Biochemist: This site on an OmpA/MotB family protein from Ralstonia mixes exposed methionines, leucines and valines with arginines and an aspartate. How does a helical minibinder cover the greasy parts while accommodating the charges?

The target sequence is: MEARAALRSMTVSGGFASGRADLMPMLARQLDRLATVLADTRGKVIVLGHTDDAPGPRDRMESNLALSTLRATAVARHLQERRIASDRLSIIGRGAKDPVGDNRTAAGRALNRRVEIVLENEPM

The starting binder is: MSEKEWLKKQVKKVKKKVLAAVEKGKVPKFELMKMLQKGFQNIRKEVKKRGLEDVSEEDIMDGFDVVFKAVQKALKKFRKKKK

Structural biologist: Its second and third helices face the target's helices and strands. All structures and outcomes here are computed, with no experimental test behind them.

Biochemist: The first step is Lys29Glu in the binder's second helix.

Structural biologist: Lys29 lies against target Val37 and forms a salt bridge with Asp40. Predicted affinity decreases sharply, and no reliable pose emerges. Facing the aspartate with another acid probably turns attraction into repulsion.

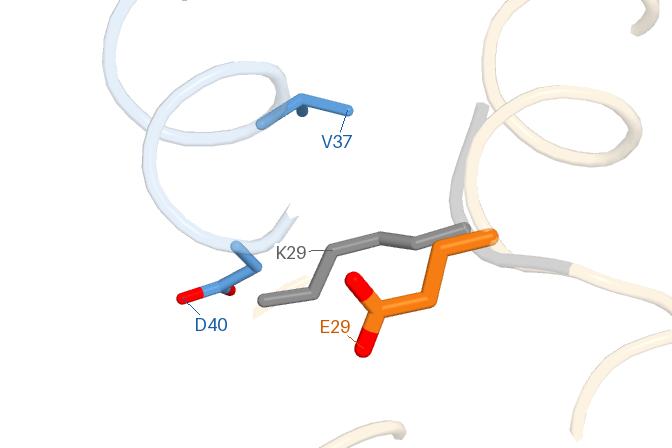
Lys29Glu overlaid on the earlier pose near target Val37 and Asp40, with the old side chain gray, the new one orange and target residues blue. In every panel, a dashed line is a polar contact in that particular model; some don't hold up in repeat predictions, and the text doesn't count them.

Biochemist: What about Val27Thr/Pro28Asp, in the preceding loop?

Structural biologist: Neither original residue touches the target steadily. Predicted affinity increases, making this the baseline. Thr27 stays unengaged, but binder Asp28 and Glu31 form salt bridges with target Arg8, and binder Gln41 hydrogen-bonds to Ser13. Charge pairing plausibly helps, though the mutations aren't separated.

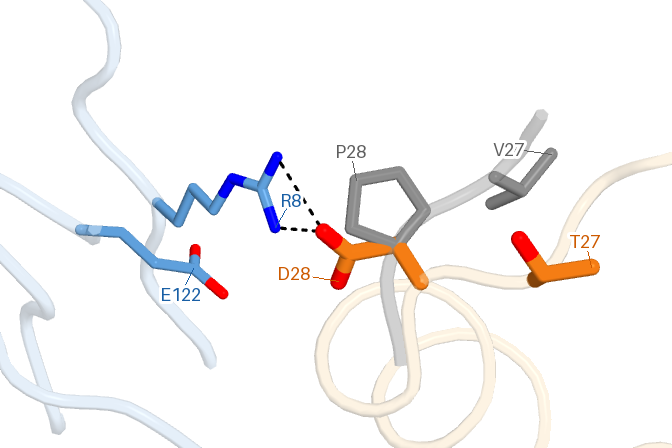
Val27Thr/Pro28Asp near target Arg8 and Glu122.

Biochemist: And Glu57Leu/Met61Arg, in the third helix?

Structural biologist: Both original residues rest on target Met26, and Met61 also meets Arg29 and Gln30. The pair is predicted to diminish binding greatly, leaving the pose uncertain. A new arginine beside target Arg29 may be repelled, but either mutation could be responsible.

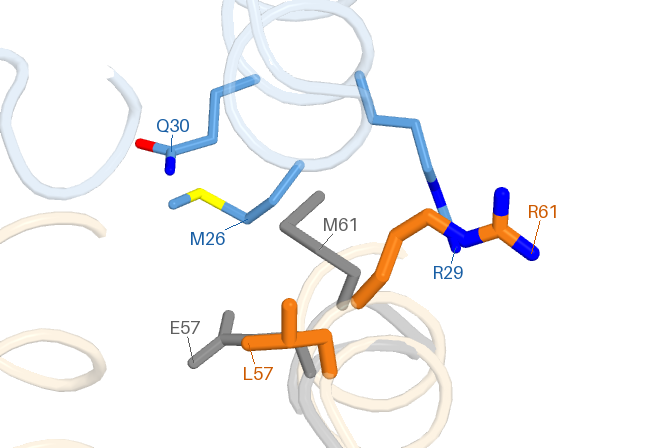
Glu57Leu/Met61Arg overlaid on the earlier pose near target Met26, Arg29 and Gln30.

Biochemist: What happens with Phe68Asp?

Structural biologist: The ring covers target Arg33 and Val37. Without it, predicted affinity decreases. Asp68 pairs with Arg33, but binder Asp65 loses its own bridge there, so the mutation apparently sacrifices packing just to exchange salt bridges.

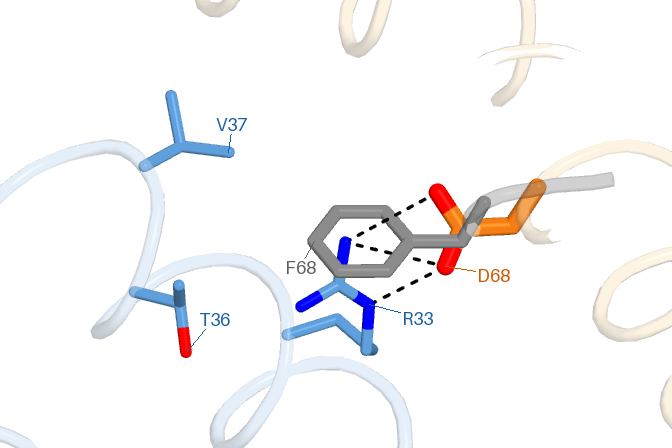
Phe68Asp near target Arg33, Thr36 and Val37.

Biochemist: How about Gln37Arg/Gln41Val, in the second helix?

Structural biologist: Gln37 contacts target Met10, and Gln41 hydrogen-bonds to Ser13. A large decrease in affinity is predicted. Arg37 reaches target Met10 and Val12 and hydrogen-bonds to Gln30 and the Thr11 backbone, while Val41 disengages and binder Glu31 loses its bridge to Arg8. Burying arginine's charge may cost more than those bonds repay.

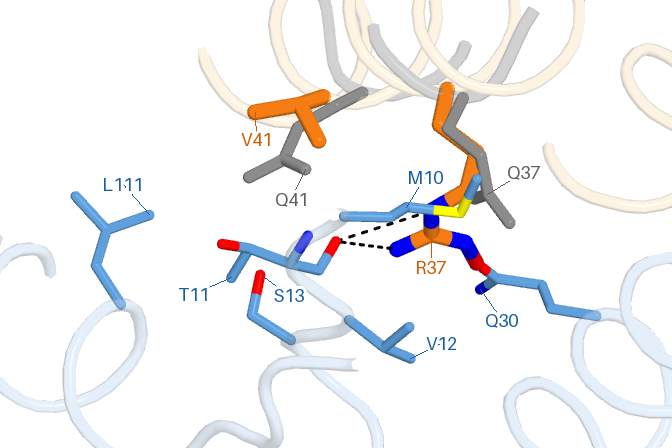
Gln37Arg/Gln41Val near target Met10, Thr11, Val12, Ser13 and Gln30.

Biochemist: What does Asp28Lys do?

Structural biologist: It replaces the loop acid paired with target Arg8, and is predicted to diminish binding. Lys28 finds no lasting partner, which supports a role for negative charge here.

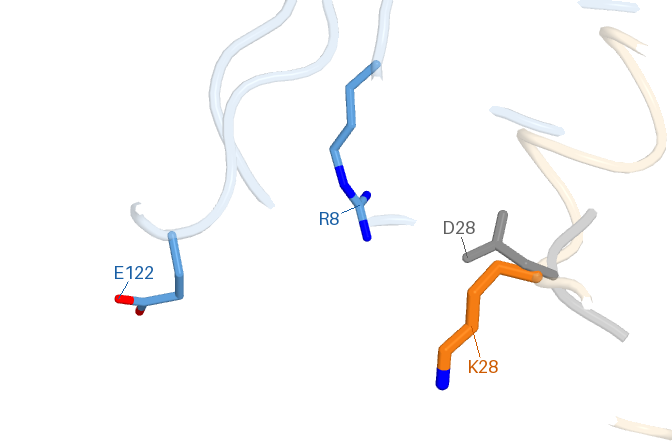
Asp28Lys near target Arg8 and Glu122.

Biochemist: And Gln37Val alone?

Structural biologist: Gln37, again, lies against target Met10. This mutation is predicted to boost binding and joins the baseline. The valine settles against target Gln30, as does binder Phe64, while binder Gln41 shifts its hydrogen bond from Ser13 to the Thr11 backbone. A compact nonpolar residue may let the helices seat better.

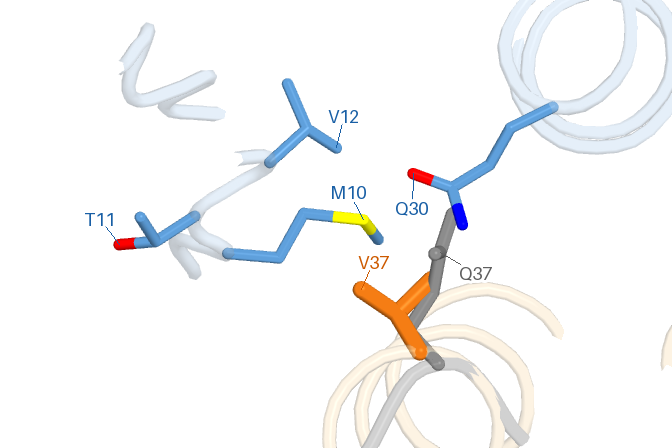
Gln37Val near target Met10, Thr11, Val12 and Gln30.

Biochemist: What comes of Met33Tyr/Lys48Ala?

Structural biologist: Met33 nestles among target Met10, Arg33, Leu34 and Val37, whereas Lys48 has no stable contact. Predicted affinity decreases. Tyr33 keeps those neighbors and hydrogen-bonds to the target's Gln30 backbone, Ala48 grazes Ala107, and binder Glu31 stops packing against Arg8. The rigid ring may fit less comfortably than methionine, though it isn't tested alone.

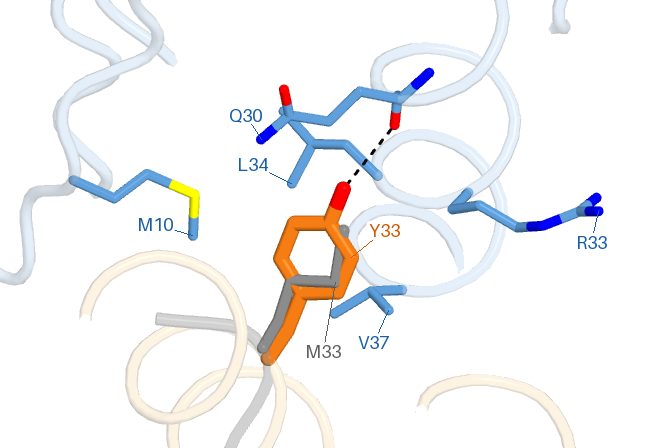
Met33Tyr near target Met10, Gln30, Arg33, Leu34 and Val37.

Biochemist: And Val37Tyr on the binder?

Structural biologist: The valine sits against target Gln30. Replacing it is predicted to diminish binding. Tyrosine reaches target Met10 and Val12 and bonds to the Gln30 backbone, but binder Gln41 loses its hydrogen bond and Phe64 leaves Gln30. Its bulk probably displaces its neighbors.

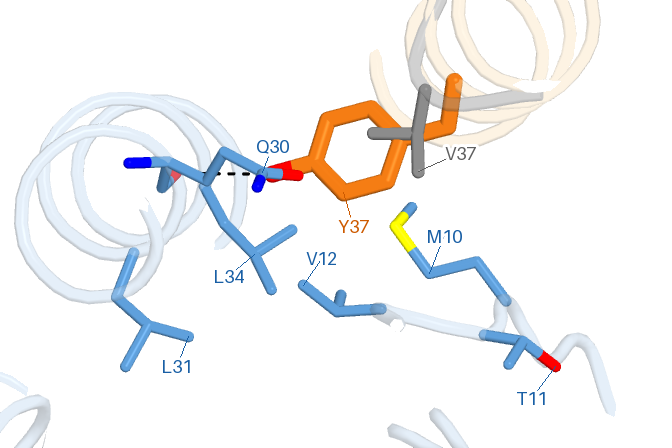
Val37Tyr near target Met10, Val12 and Gln30.

Biochemist: What about Met33Tyr/Met61Ile?

Structural biologist: Met33 occupies the patch around target Met10 and Leu34; Met61 spans Met26, Arg29 and Gln30. Here predicted affinity decreases steeply, with no dependable pose. Losing both flexible methionines may leave the binder unable to conform to the surface.

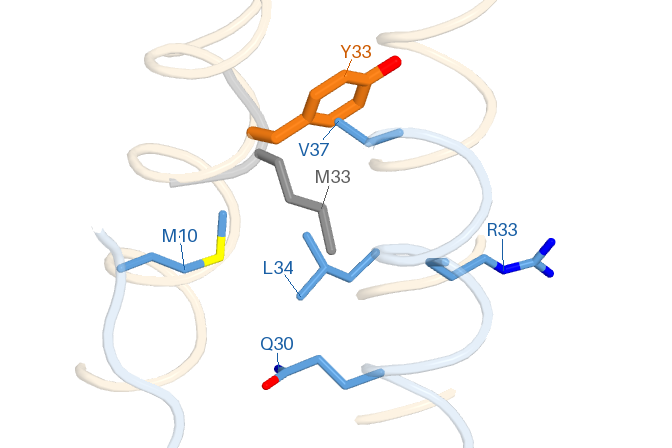
Met33Tyr overlaid on the earlier pose near target Met10, Gln30, Arg33, Leu34 and Val37.

Biochemist: How does Glu58Val fare?

Structural biologist: Glu58 only brushes target Met26 and Arg29. The mutation is predicted to diminish binding severely. Val58 still skims Arg29, so the contacts don't explain this; valine's low helix propensity is one possibility.

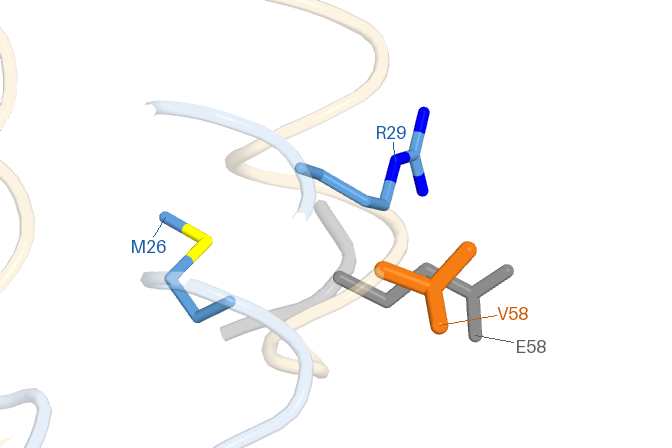
Glu58Val near target Met26 and Arg29.

Biochemist: And Gln41Thr?

Structural biologist: Gln41 hydrogen-bonds to the target's Thr11 backbone. Predicted affinity is essentially unchanged, and the baseline keeps glutamine. Threonine makes no persistent contact, suggesting that the bond contributes little.

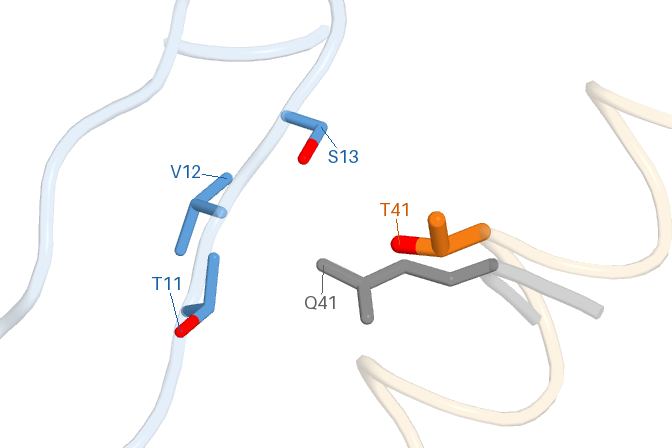
Gln41Thr near target Thr11, Val12 and Ser13.

Biochemist: What about Arg44Gln/Lys45Met/Glu58Gln?

Structural biologist: Arg44 grazes target Ser13, Lys45 currently has no steady partner, and Glu58 brushes Met26 and Arg29. Together they are predicted to boost binding, and all enter the baseline. Met45 packs against target Leu111, while both glutamines stay peripheral. Binder Phe30 gains target Leu34 and binder Val37 gains Val12, though binder Asp62 loses its bridge to Arg29. Better nonpolar coverage is a plausible reason, but no single mutation can be credited.

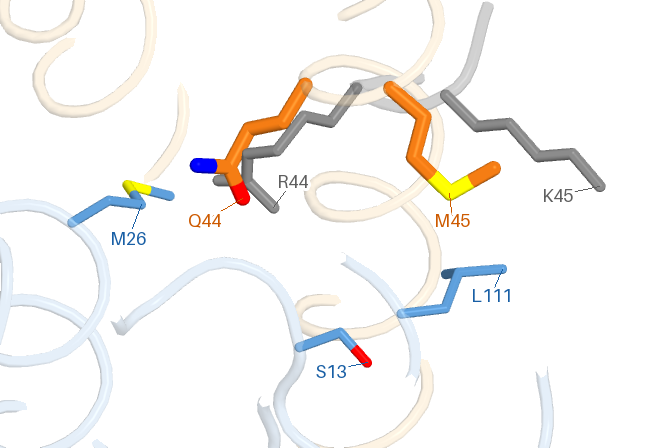
Arg44Gln and Lys45Met near target Ser13, Met26 and Leu111.

Biochemist: And Glu31Leu/Met33Tyr?

Structural biologist: Glu31 rests on target Arg8; Met33 now meets Met10, Gln30, Arg33 and Leu34. Predicted affinity decreases. Leu31 only skims target Leu7 and Arg8, and Tyr33 again bonds to the Gln30 backbone. Binder Val37 and Phe40 lose target Val12 and Met26, respectively, perhaps because the ring props up their helix.

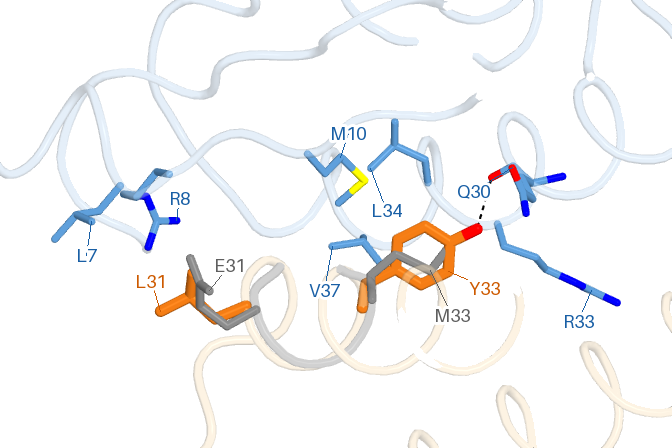
Glu31Leu/Met33Tyr near target Leu7, Arg8, Met10, Gln30 and Leu34.

Biochemist: What happens with Val37Pro/Phe40Asp/Ile60Tyr?

Structural biologist: Binder Val37 contacts target Val12 and Gln30, while Phe40 and Ile60 cover Met26. The combination is predicted to diminish binding drastically, and no convincing pose remains. Proline could kink the helix, aspartate suits methionine poorly, and tyrosine may crowd it; their shares are unresolved.

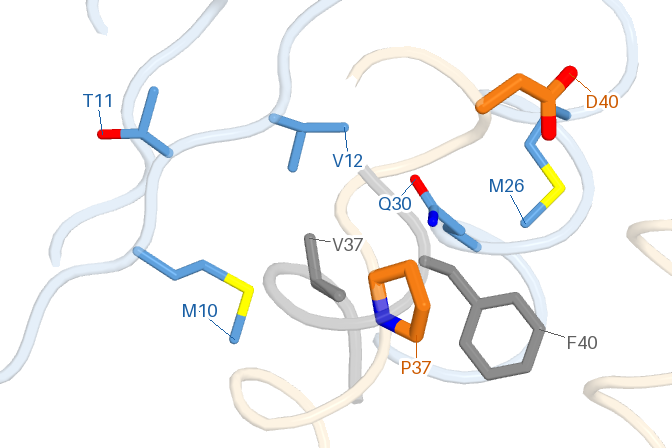
Val37Pro and Phe40Asp overlaid on the earlier pose near target Val12, Met26 and Gln30.

Biochemist: And Lys8Ala/Met33Tyr/Phe78Tyr?

Structural biologist: Of these, only Met33 steadily touches the target, around Met10 and Leu34. Once more, predicted affinity decreases. Ala8 and Tyr78 stay unengaged, and Tyr33 makes its backbone bond while the same packing on target Val12 and Met26 disappears. That repetition implicates tyrosine, though effects on the binder's fold remain possible.

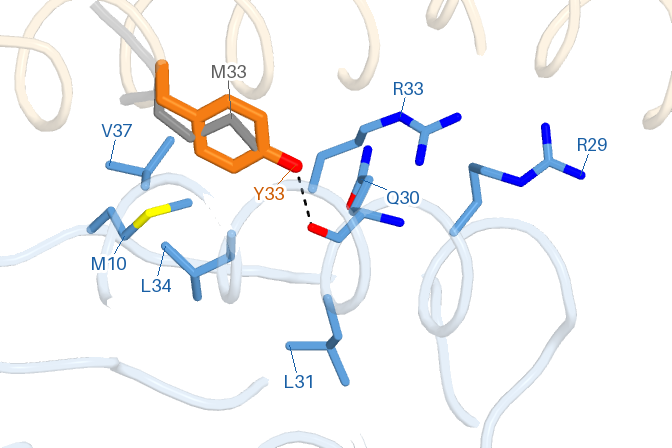
Met33Tyr near target Met10, Gln30, Arg33, Leu34 and Val37.

Biochemist: What does Asp65Asn do?

Structural biologist: Asp65 forms salt bridges with target Arg29 and Arg33. Neutralizing it is predicted to diminish binding. Asparagine still leans on Arg29 and hydrogen-bonds to Arg33, so the missing charge is the likely cause.

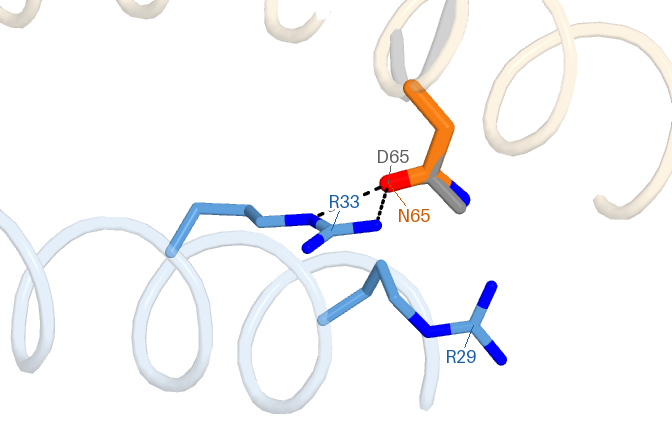
Asp65Asn near target Arg29 and Arg33.

Biochemist: Which design comes out best overall?

Structural biologist: The one carrying Val27Thr/Pro28Asp/Gln37Val/Arg44Gln/Lys45Met/Glu58Gln. Its predicted affinity is far above the starting binder's, and its interface is confidently modelled.

Its sequence is: MSEKEWLKKQVKKVKKKVLAAVEKGKTDKFELMKMLVKGFQNIQMEVKKRGLEDVSEQDIMDGFDVVFKAVQKALKKFRKKKK

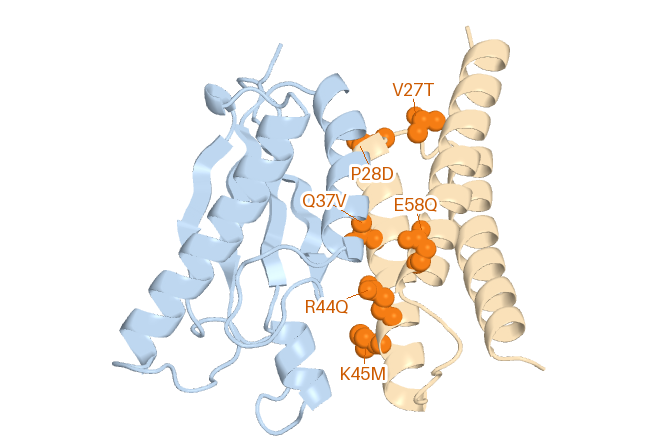
The final complex, with the target pale blue, the binder pale orange and side chains that differ from the start as orange spheres.

Biochemist: So what does this target want from a binder?

Structural biologist: The predictions favor a nonpolar center bordered by matched charges. Binder Phe30 and Met33 cover the patch around target Met10 and Leu34, with a compact valine at 37 beside Val12 and Gln30. Binder Phe40, Ile60, Met61 and Phe64 surround target Met26, Phe68 covers Arg33, and Met45 reaches Leu111. Binder Lys34 bonds to the Ser9 backbone, though it and several of those packing residues are never varied individually.

Around that center, the predictions favor an acid at binder position 28 for target Arg8, lysine at 29 for Asp40, and an acid at 65 for Arg29 and Arg33. They disfavor reversing or removing those charges, putting aspartate at 68 or valine at 58, and placing bulky residues at 37 and probably 33, even when these add hydrogen bonds.